Mutating an antibody Fv against an EthD family reductase

The target, whose residues are written without a prefix, is an EthD family reductase from the Bacteroidota/Chlorobiota group: MVKLVAMYKTPSDIEMFEKHYFEKHMPLVDVIPGLIKSEVSKLKVLPGTESEYYMMTEMYYEDMDAFNAAMGSPEGKASARDLANFAKNRVDFFLGKVK

The starting Fv, with heavy (H:) and light (L:) chains each numbered sequentially, is: VH: DVQLQESGPSLVKPSQTLSLTCSVTGDSITRGIWSWIRKFPGNRLEYMGFVNQYGTAYYNPSLKSRISITRDTSKNQYYLDLNSVTTEDTATYYCANKQLYYWGQGTLVTVSA VL: DIVLTQSPATLSVTPGNSVSLSCRASQSVGNFLHWYQQKSHESPRLLIKYISTRNSGIPSRFSGSGSGTDFTLSINSVETEDFGMYFCQQGATIPYTFGGGTKLEIK

Predicted structure:
């Protein structure tokens, strides 16, 4: 199992970011082929630490082949294009292998 | 292990609303995407739609104005409502997860006057 | 909608013989092609996911192959418990769709 991790930096307008994410972006993600589930976490900074990240999304796929096919799909590309509408240059991606 | 079980009436009259419940055990419905599927007489399977972990639903366009998929997280249940049924809606109805790895037992619903 | 065409509609086989079931898609489904078995009075059971990966607990006599639009489920040395309906399913494009099924029966 693999997961795509999106780490969203603190937006300038949290209300607009969350409205777009849950009303527009999440529906695009939901229909990406091969997506098993997604988990969204709002992040709190622990005492004595600093972070620029506000929200994390974990998106799960069966394996690397399923993930690559998903990202190459029209739905995967549509979700990637939508990032510019609410998180332009404000998101970092990681690919994790679930052990 | 995740287990799903459908419940609801086995007989519905034309023009009424078909309403089914899926009870989920072994996982929280807030942690997944949950589907409804039906199988017509003659072995044709139709994917009806899903509801995501936040309550947002996708519906098959063939059913768009007639279908509603909702949930009650406190009961760990999600629901199918199909409005304005006809005899063509007679089918075995299944609940399942999004990947269709876990299926309920199915419930036959007959639409008849 | 993506149409999945399964052939043959019915396949009669003597236990111990091997069979192949065909599924053809009206457009490419990538690797998002899955196979299900459904016996009388049971819910569908996942056999093969992502073209060729056996689901947990599925006997090794079941295998899947293919790519793009042409897919095959193979059953090596059919056993009596294998008789029933077999469906392919695509998870590439919503609405997700199923093939019309192949009935595997005793010759």
């Amino acid at each position: 199992m693999v997961k795509l991790v999106a780490m969203y930096k603190t937006p300038s307008d949290i209300e607009m970011f969350e409205k777009h994410y849950f009303e527009k972006h999440m529906p695009l993600v939901d229909v990406i082929p091969g997506l098993i589930k997604s988990e969204v976490s709002k992040l709190k900074v622990l005492p004595g630490t600093e972070s620029e990240y506000y929200m994390m999304t974990e998106m799960y796929y069966e394996d690397m082949d399923a993930f690559n096919a998903a990202m190459g799909s029209p739905e995967g590309k549509a979700s990637a294009r939508d990032l510019a509408n609410f998180a332009k240059n404000r998101v970092d991606f990681f690919l994790g292998k679930v052990k | 292990d995740v287990q799903l079980q459908e419940s609801g009436p086995s007989l519905v009259k034309p023009s009424q609303t078909l309403s089914l419940t899926c009870s989920v055990t072994g996982d929280s419905i807030t942690r997944g995407i949950w589907s409804w599927i039906r199988k017509f007489p003659g072995n044709r399977l139709e994917y009806m739609g899903f509801v995501n972990q936040y309550g947002t639903a996708y519906y098959n366009p063939s059913l768009k104005s007639r279908i509603s998929i909702t949930r009650d997280t406190s009961k760990n249940q999600y629901y199918l409502d199909l409005n304005s049924v006809t005899t063509e809606d007679t089918a075995t109805y299944y609940c399942a997860n999004k990947q269709l790895y876990y299926w309920g037992q199915g419930t036959l619903v007959t639409v008849s006057a | 909608d993506i149409v999945l065409t399964q052939s043959p509609a019915t396949l009669s086989v003597t236990p111990g013989n091997s069979v192949s079931l065909s599924c053809r898609a009206s457009q490419s489904v990538g690797n998002f092609l899955h196979w299900y078995q459904q016996k009388s009075h049971e819910s569908p059971r996942l056999l093969i996911k992502y073209i060729s990966t056996r689901n947990s607990g599925i006997p090794s006599r079941f295998s899947g192959s293919g790519s793009g639009t042409d897919f095959t489920l193979s059953i090596n040395s059919v056993e009596t418990e294998d008789f029933g309906m077999y469906f392919c399913q695509q998870g590439a494009t919503i609405p997700y769709t199923f093939g019309g099924g192949t009935k595997l029966e005793i010759k």

The structures described here are computed rather than measured, so every effect on binding is a prediction.

Round 1. The mutation L:F32S replaces a CDR-L1 phenylalanine that lies across the target's loop residues Pro33 and Gly34 and its helical Ala69 and Ala70. Predicted binding is much weaker than for the starting design, which remains the running best. Serine only grazes Pro33 and Ala69, and H:Lys98 loses its hydrogen bond to the Leu35 backbone. A small polar side chain probably leaves this nonpolar patch uncovered.

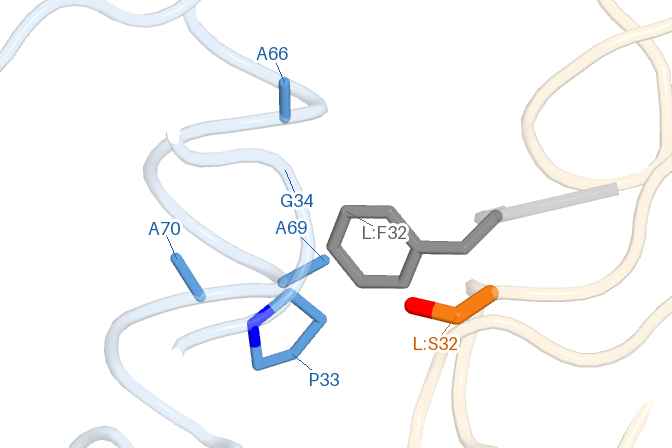
L:F32S beside Pro33, Gly34, Ala66, Ala69 and Ala70, with the old side chain gray, the new one orange and target residues blue. Throughout, dashed lines are the polar contacts of just the one model drawn; the discussion ignores those that don't recur across predictions.

Round 2. In CDR-L2, L:Y50E exchanges a tyrosine resting against Glu62 and Ala66 for glutamate. The variant is predicted to bind worse and is dropped. Contact with Ala66 survives and L:Asn31 settles against Ala69, but the new carboxylate sits near Glu62 and Asp63. Repulsion between like charges is the likely cost, along with the loss of the ring.

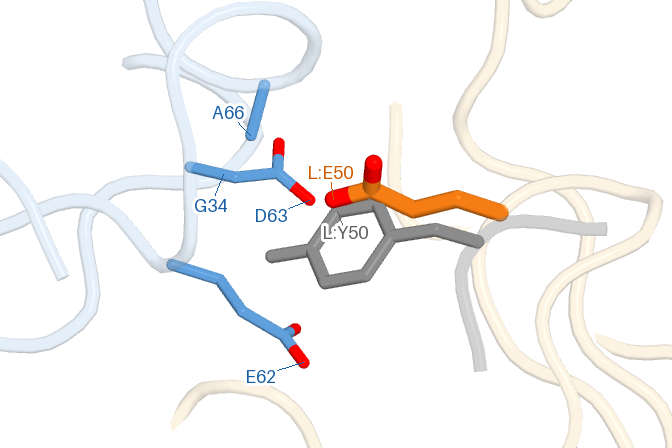
L:Y50E with Gly34, Glu62, Asp63 and Ala66.

Round 3. L:A92I enlarges a CDR-L3 alanine that only brushes Pro33 and Glu75. Predicted binding is essentially unchanged, and the alanine stays. Isoleucine touches the same residues just as lightly, so its extra nonpolar bulk appears to find nothing to fill.

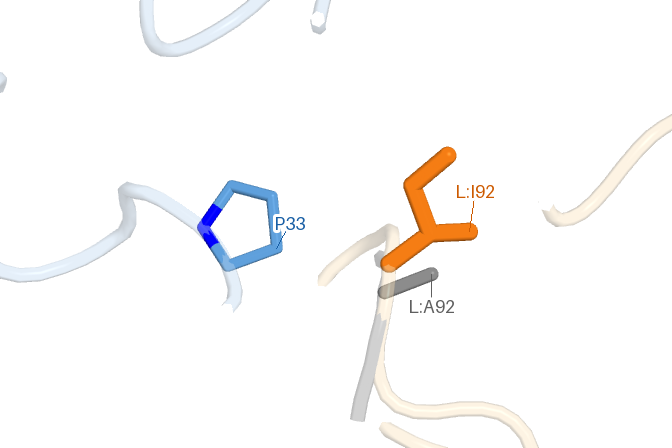
L:A92I near Pro33.

Round 4. Next door, L:G91A adds a methyl group to a glycine in faint contact with Pro33 and Gly34. It comes out level with the running best in the prediction and is not adopted. Alanine just reaches Pro33, which suggests room for a small side chain but little to gain from one.

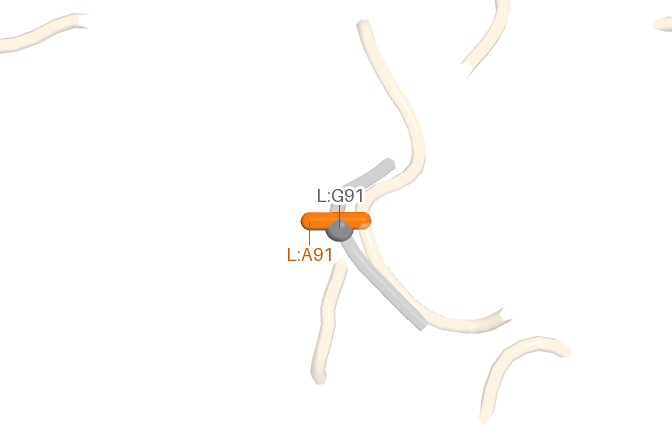
L:G91A, with no target residue close enough to be drawn.

Round 5. L:I94V shortens the CDR-L3 isoleucine that sits against Val31, on a target helix. The mutation is computed to be favorable and enters the running best. Valine keeps the same nonpolar contact with one carbon fewer. It may fit more comfortably, but the contacts do not explain the gain.

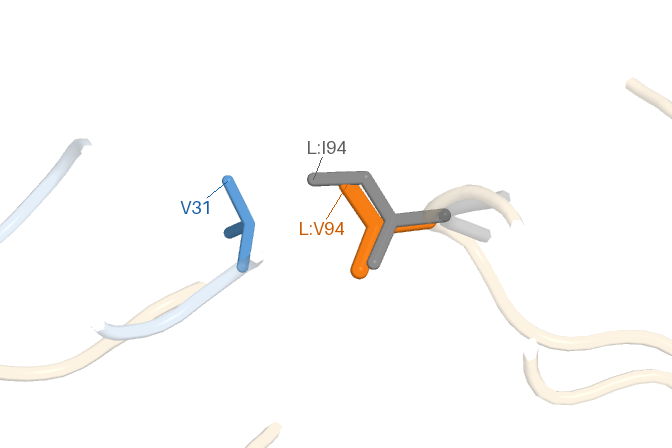
L:I94V beside Val31.

Round 6. L:F32L puts leucine in place of the ring covering Pro33, Gly34, Ala69 and Ala70. This design comes out far behind in the prediction, so phenylalanine is retained. Leucine holds on to Pro33 alone. Taken with the serine result, this suggests that hydrophobicity is not enough, and that a broad, flat side chain is needed to span loop and helix.

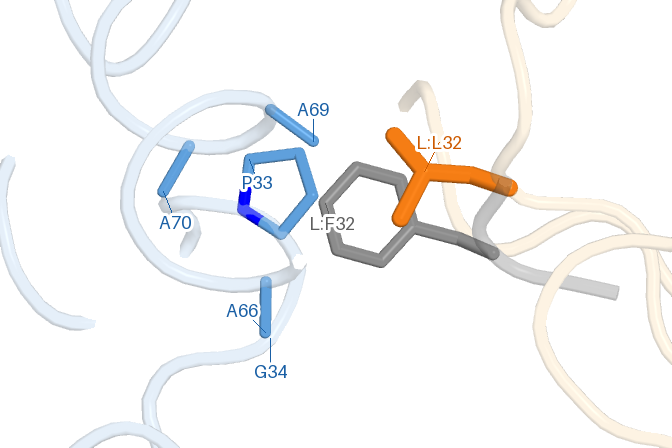
L:F32L with Pro33, Gly34, Ala66, Ala69 and Ala70.

Round 7. In CDR-H2, H:F50H substitutes histidine for a phenylalanine lying against Asp30 and Val31. It is predicted to impair binding severely and is discarded. Histidine scarcely reaches either residue, and although H:Ile33 now meets Asp30, L:Tyr50 loses its contact with Glu62. The smaller, more polar ring probably covers this stretch of helix less well.

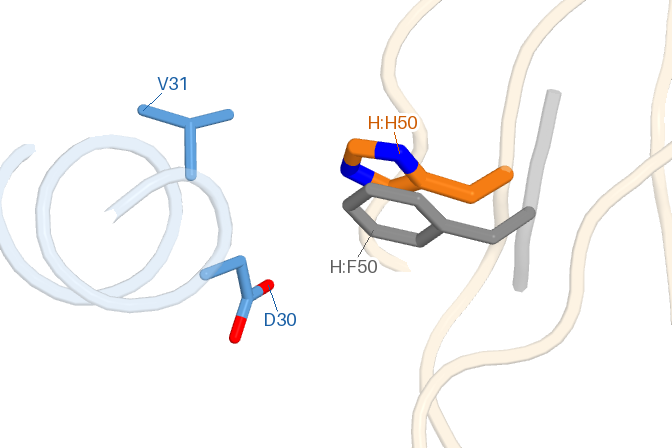
H:F50H with Asp30 and Val31.

Round 8. H:I33P introduces proline at a CDR-H1 position where isoleucine lightly touches Asp30 and Ile36. The predicted effect is neutral, and the running best is unaltered. Proline rests against Lys37 on a target strand, so one modest contact seems to stand in for another.

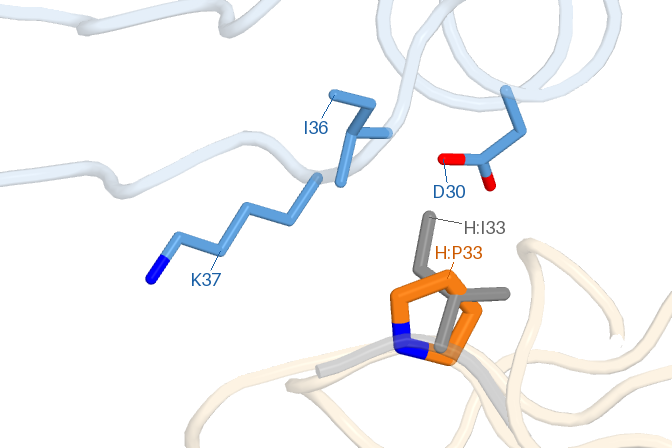
H:I33P among Asp30, Ile36 and Lys37.

Round 9. L:G91M gives a long, flexible side chain to the glycine that skims Pro33 and Gly34. Predicted binding is weaker, and glycine is kept. For all its length, methionine only grazes Pro33. Since alanine is tolerated here, the larger residue may crowd its surroundings, although the target contacts reveal no clear cause.

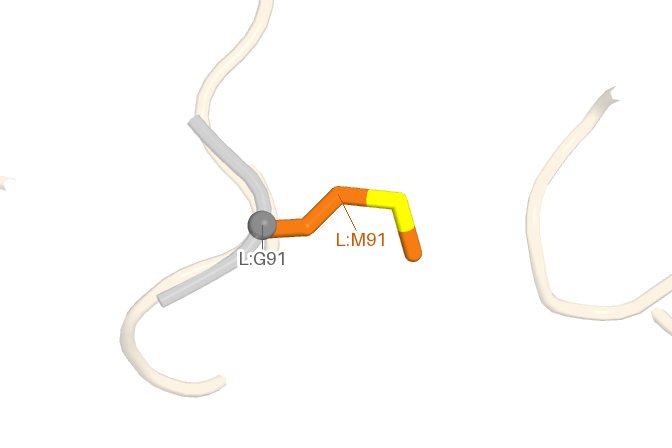
L:G91M, with no target residue within drawing range.

Round 10. H:Y54L alters a CDR-H2 tyrosine that nestles against Phe22, Met26 and Val40 and forms a hydrogen bond to the Val40 backbone. The variant is predicted to bind better and becomes the running best. Leucine gives up the hydrogen bond but keeps all of those nonpolar partners. H:Gln53 gains close contact with Ser38, while L:Tyr50 loses it with Glu62. A compact aliphatic side chain plausibly fits this hydrophobic patch well enough to outweigh the lost bond.

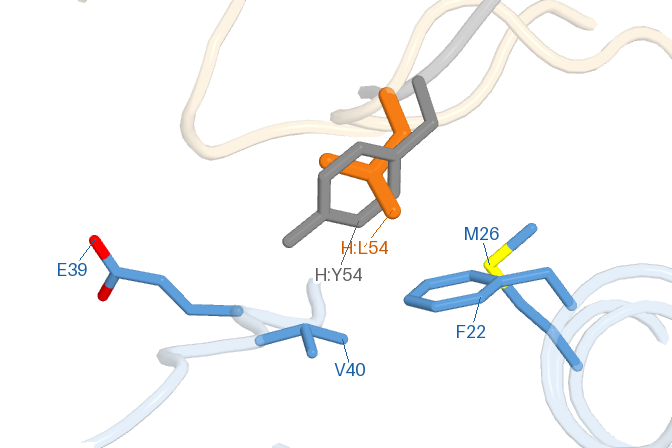
H:Y54L with Phe22, Met26, Glu39 and Val40.

Round 11. H:I33G removes the side chain of an isoleucine in loose contact with Asp30, Leu35, Ile36 and Lys37. This is computed to be strongly unfavorable and is not carried forward. Glycine makes no lasting target contact, H:Phe50 leaves Asp30, and L:Thr93 loses a hydrogen bond to Glu75. H:Tyr58 gains contact with Pro27 and Asp30, including a hydrogen bond to the latter, evidently without making up the loss. Given that proline is tolerated, glycine may leave a gap or loosen the loop, unsettling the wider interface.

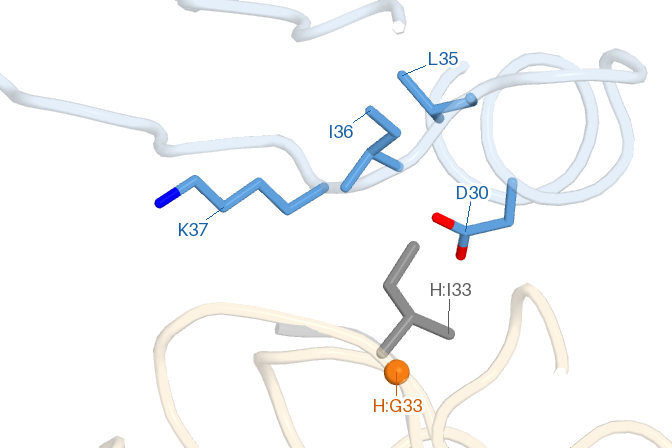
H:I33G with Asp30, Leu35, Ile36 and Lys37.

Round 12. In CDR-L3, L:T93L replaces a threonine that is hydrogen-bonded to Glu75. Predicted binding hardly moves, and threonine remains. Leucine cannot form the bond and barely reaches Glu75, while L:Tyr50 regains contact with Glu62. Either the bond is worth little or the restored contact offsets it.

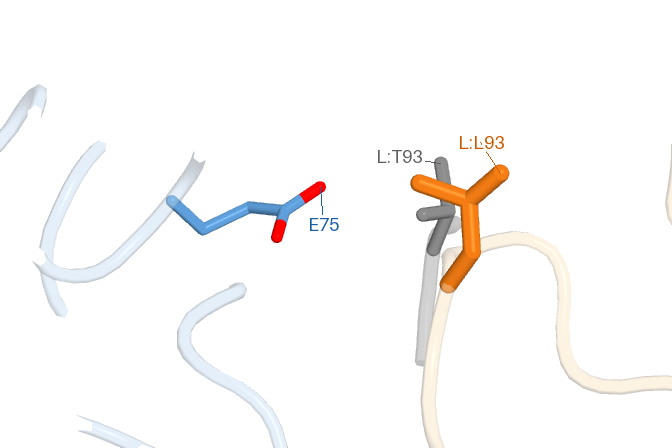
L:T93L beside Glu75.

Round 13. L:N31I places isoleucine at a CDR-L1 asparagine that only skims Ala69. The mutation is predicted to improve binding and joins L:I94V and H:Y54L in the running best. Isoleucine sits firmly against Ala69, its neighbor L:Phe32 picks up Ala70, and L:Tyr50 meets Glu62 again. A nonpolar side chain likely suits this alanine-rich helix face better than an amide and helps seat the nearby rings.

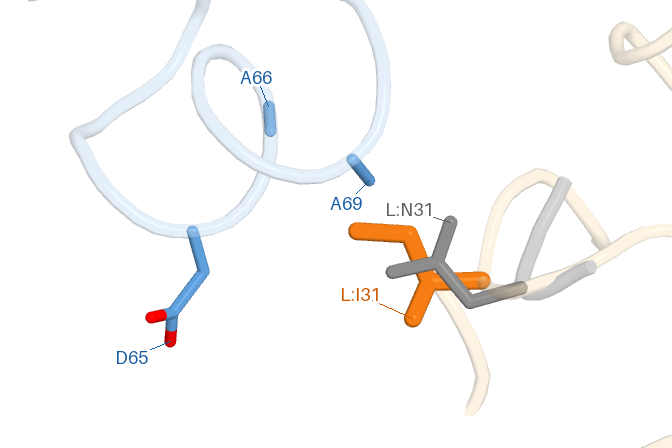
L:N31I with Asp65, Ala66 and Ala69.

Round 14. H:F50T swaps the phenylalanine resting on Asp30 for a small, branched, polar residue. The design comes out behind in the prediction and is set aside. Threonine has no consistent contact with the target, though H:Lys98 gains some with Leu35. As with histidine, the replacement appears to lack the reach and nonpolar surface of the phenyl ring.

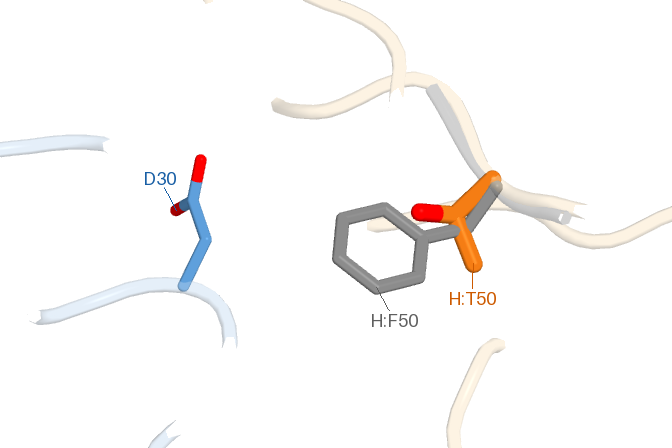
H:F50T near Asp30.

Round 15. L:F32L is tried again, now with H:Y54L and L:N31I present, at the ring that spans Pro33, Gly34, Ala69 and Ala70. It is predicted to bind worse, though by less than in round 6, and phenylalanine stays. Leucine again retains only Pro33, while L:Ile31 gains contact with Asp65. The neighboring isoleucine may cushion the loss, but apparently cannot replace the ring's coverage.

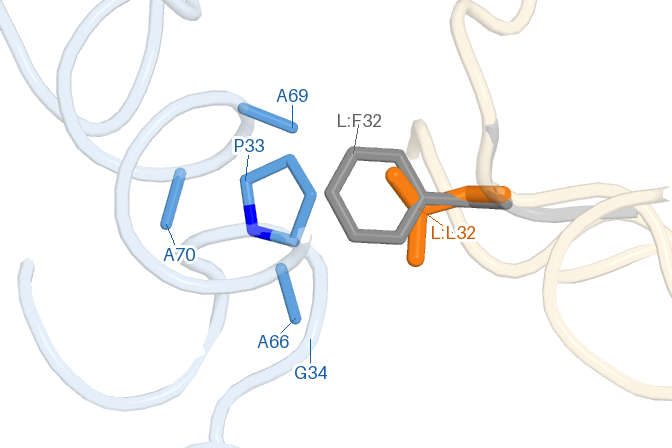
L:F32L in the later background, with Pro33, Gly34, Ala66, Ala69 and Ala70.

Round 16. In CDR-H3, H:K98S shortens a lysine that forms a hydrogen bond to the Leu35 backbone. The change is computed to be unfavorable, so lysine is kept. Serine bonds to the backbone of both Leu35 and Ile36, and H:Ile33 gains contact with Asp30, but L:Phe32 slips off Ala70. Lysine's length, or its positive charge on a target surface with several acidic residues, may matter more than the added hydrogen bonding.

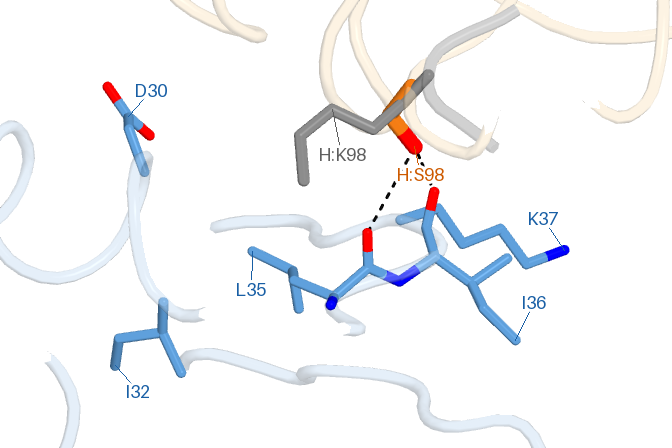
H:K98S with Asp30, Ile32, Leu35, Ile36 and Lys37.

Round 17. H:T56I makes a CDR-H2 threonine that lies against Met26 more hydrophobic. Predicted binding is about the same, and the mutation is left out. Isoleucine only brushes Phe22 and Met26, so it seems to sit at the rim of the hydrophobic patch without burying its added surface.

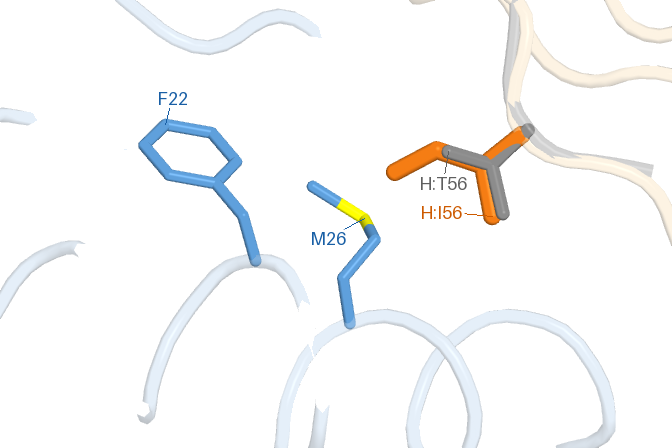
H:T56I near Phe22 and Met26.

Round 18. H:I33Y installs tyrosine in place of the isoleucine, which now rests against Lys37. The variant ties with the running best in the prediction and is not adopted. Tyrosine lies against Asp30 and Lys37 and forms hydrogen bonds to Asp30 and Ser38, but H:Leu54 loses Met26. The gains and the loss may cancel. Across the variants tried, this position seems to need a side chain without requiring a particular one.

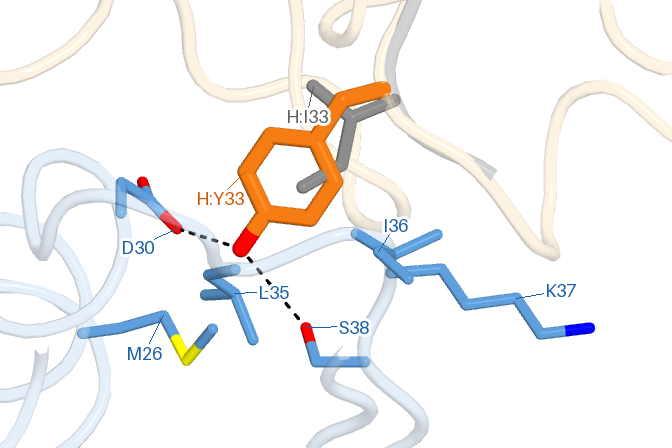
H:I33Y among Met26, Asp30, Leu35, Ile36, Lys37 and Ser38.

The best design overall is that of round 13, carrying L:I94V + H:Y54L + L:N31I. Its modeled interface is a confident one, and its predicted binding is much stronger than that of the starting design.

Its sequence is: VH: DVQLQESGPSLVKPSQTLSLTCSVTGDSITRGIWSWIRKFPGNRLEYMGFVNQLGTAYYNPSLKSRISITRDTSKNQYYLDLNSVTTEDTATYYCANKQLYYWGQGTLVTVSA VL: DIVLTQSPATLSVTPGNSVSLSCRASQSVGIFLHWYQQKSHESPRLLIKYISTRNSGIPSRFSGSGSGTDFTLSINSVETEDFGMYFCQQGATVPYTFGGGTKLEIK

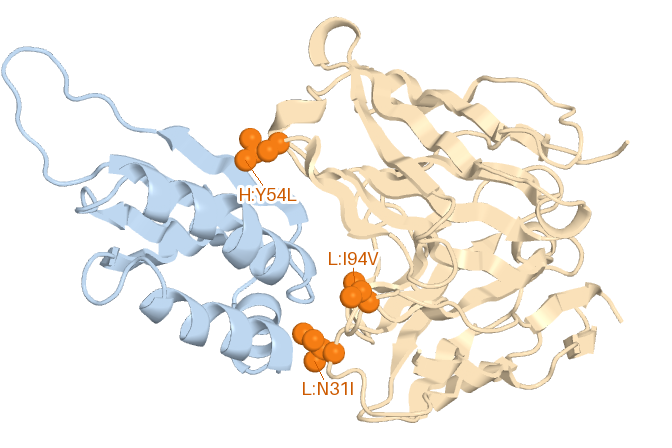
The whole final complex, with the target pale blue, the binder pale orange and the side chains that differ from the start as orange spheres.

Against this target, the predictions favor close nonpolar coverage of several separate patches. Phenylalanine is preferred at L:32, bridging the Pro33 and Gly34 loop and the Ala69 and Ala70 helix, and at H:50, against Asp30. Aliphatic residues complete the fit: leucine at H:54 on Phe22, Met26 and Val40, isoleucine at L:31 on Ala69, and valine at L:94 on Val31. Among the polar residues, the predictions favor keeping H:Lys98 at the Leu35 backbone and L:Tyr50 beside Glu62 and Ala66.

The final model also has hydrogen bonds from H:Asn52 to Asp30, from H:Gln53 to the Ser38 backbone and from H:Tyr101 to Glu62, a salt bridge between L:Lys49 and Glu62, and contact between H:Gln99 and Ile36. These positions are not varied, so their individual worth is unknown.

The predictions disfavor shrinking either phenylalanine, placing a negative charge near Glu62 and Asp63, reducing H:33 to glycine, and putting a long side chain at L:91. Added hydrophobicity at L:92, L:93 or H:56 brings no computed benefit, and neither do the extra hydrogen bonds at H:33 or H:98. What the predictions favor is a side chain that fits its own patch while leaving the surrounding contacts in place.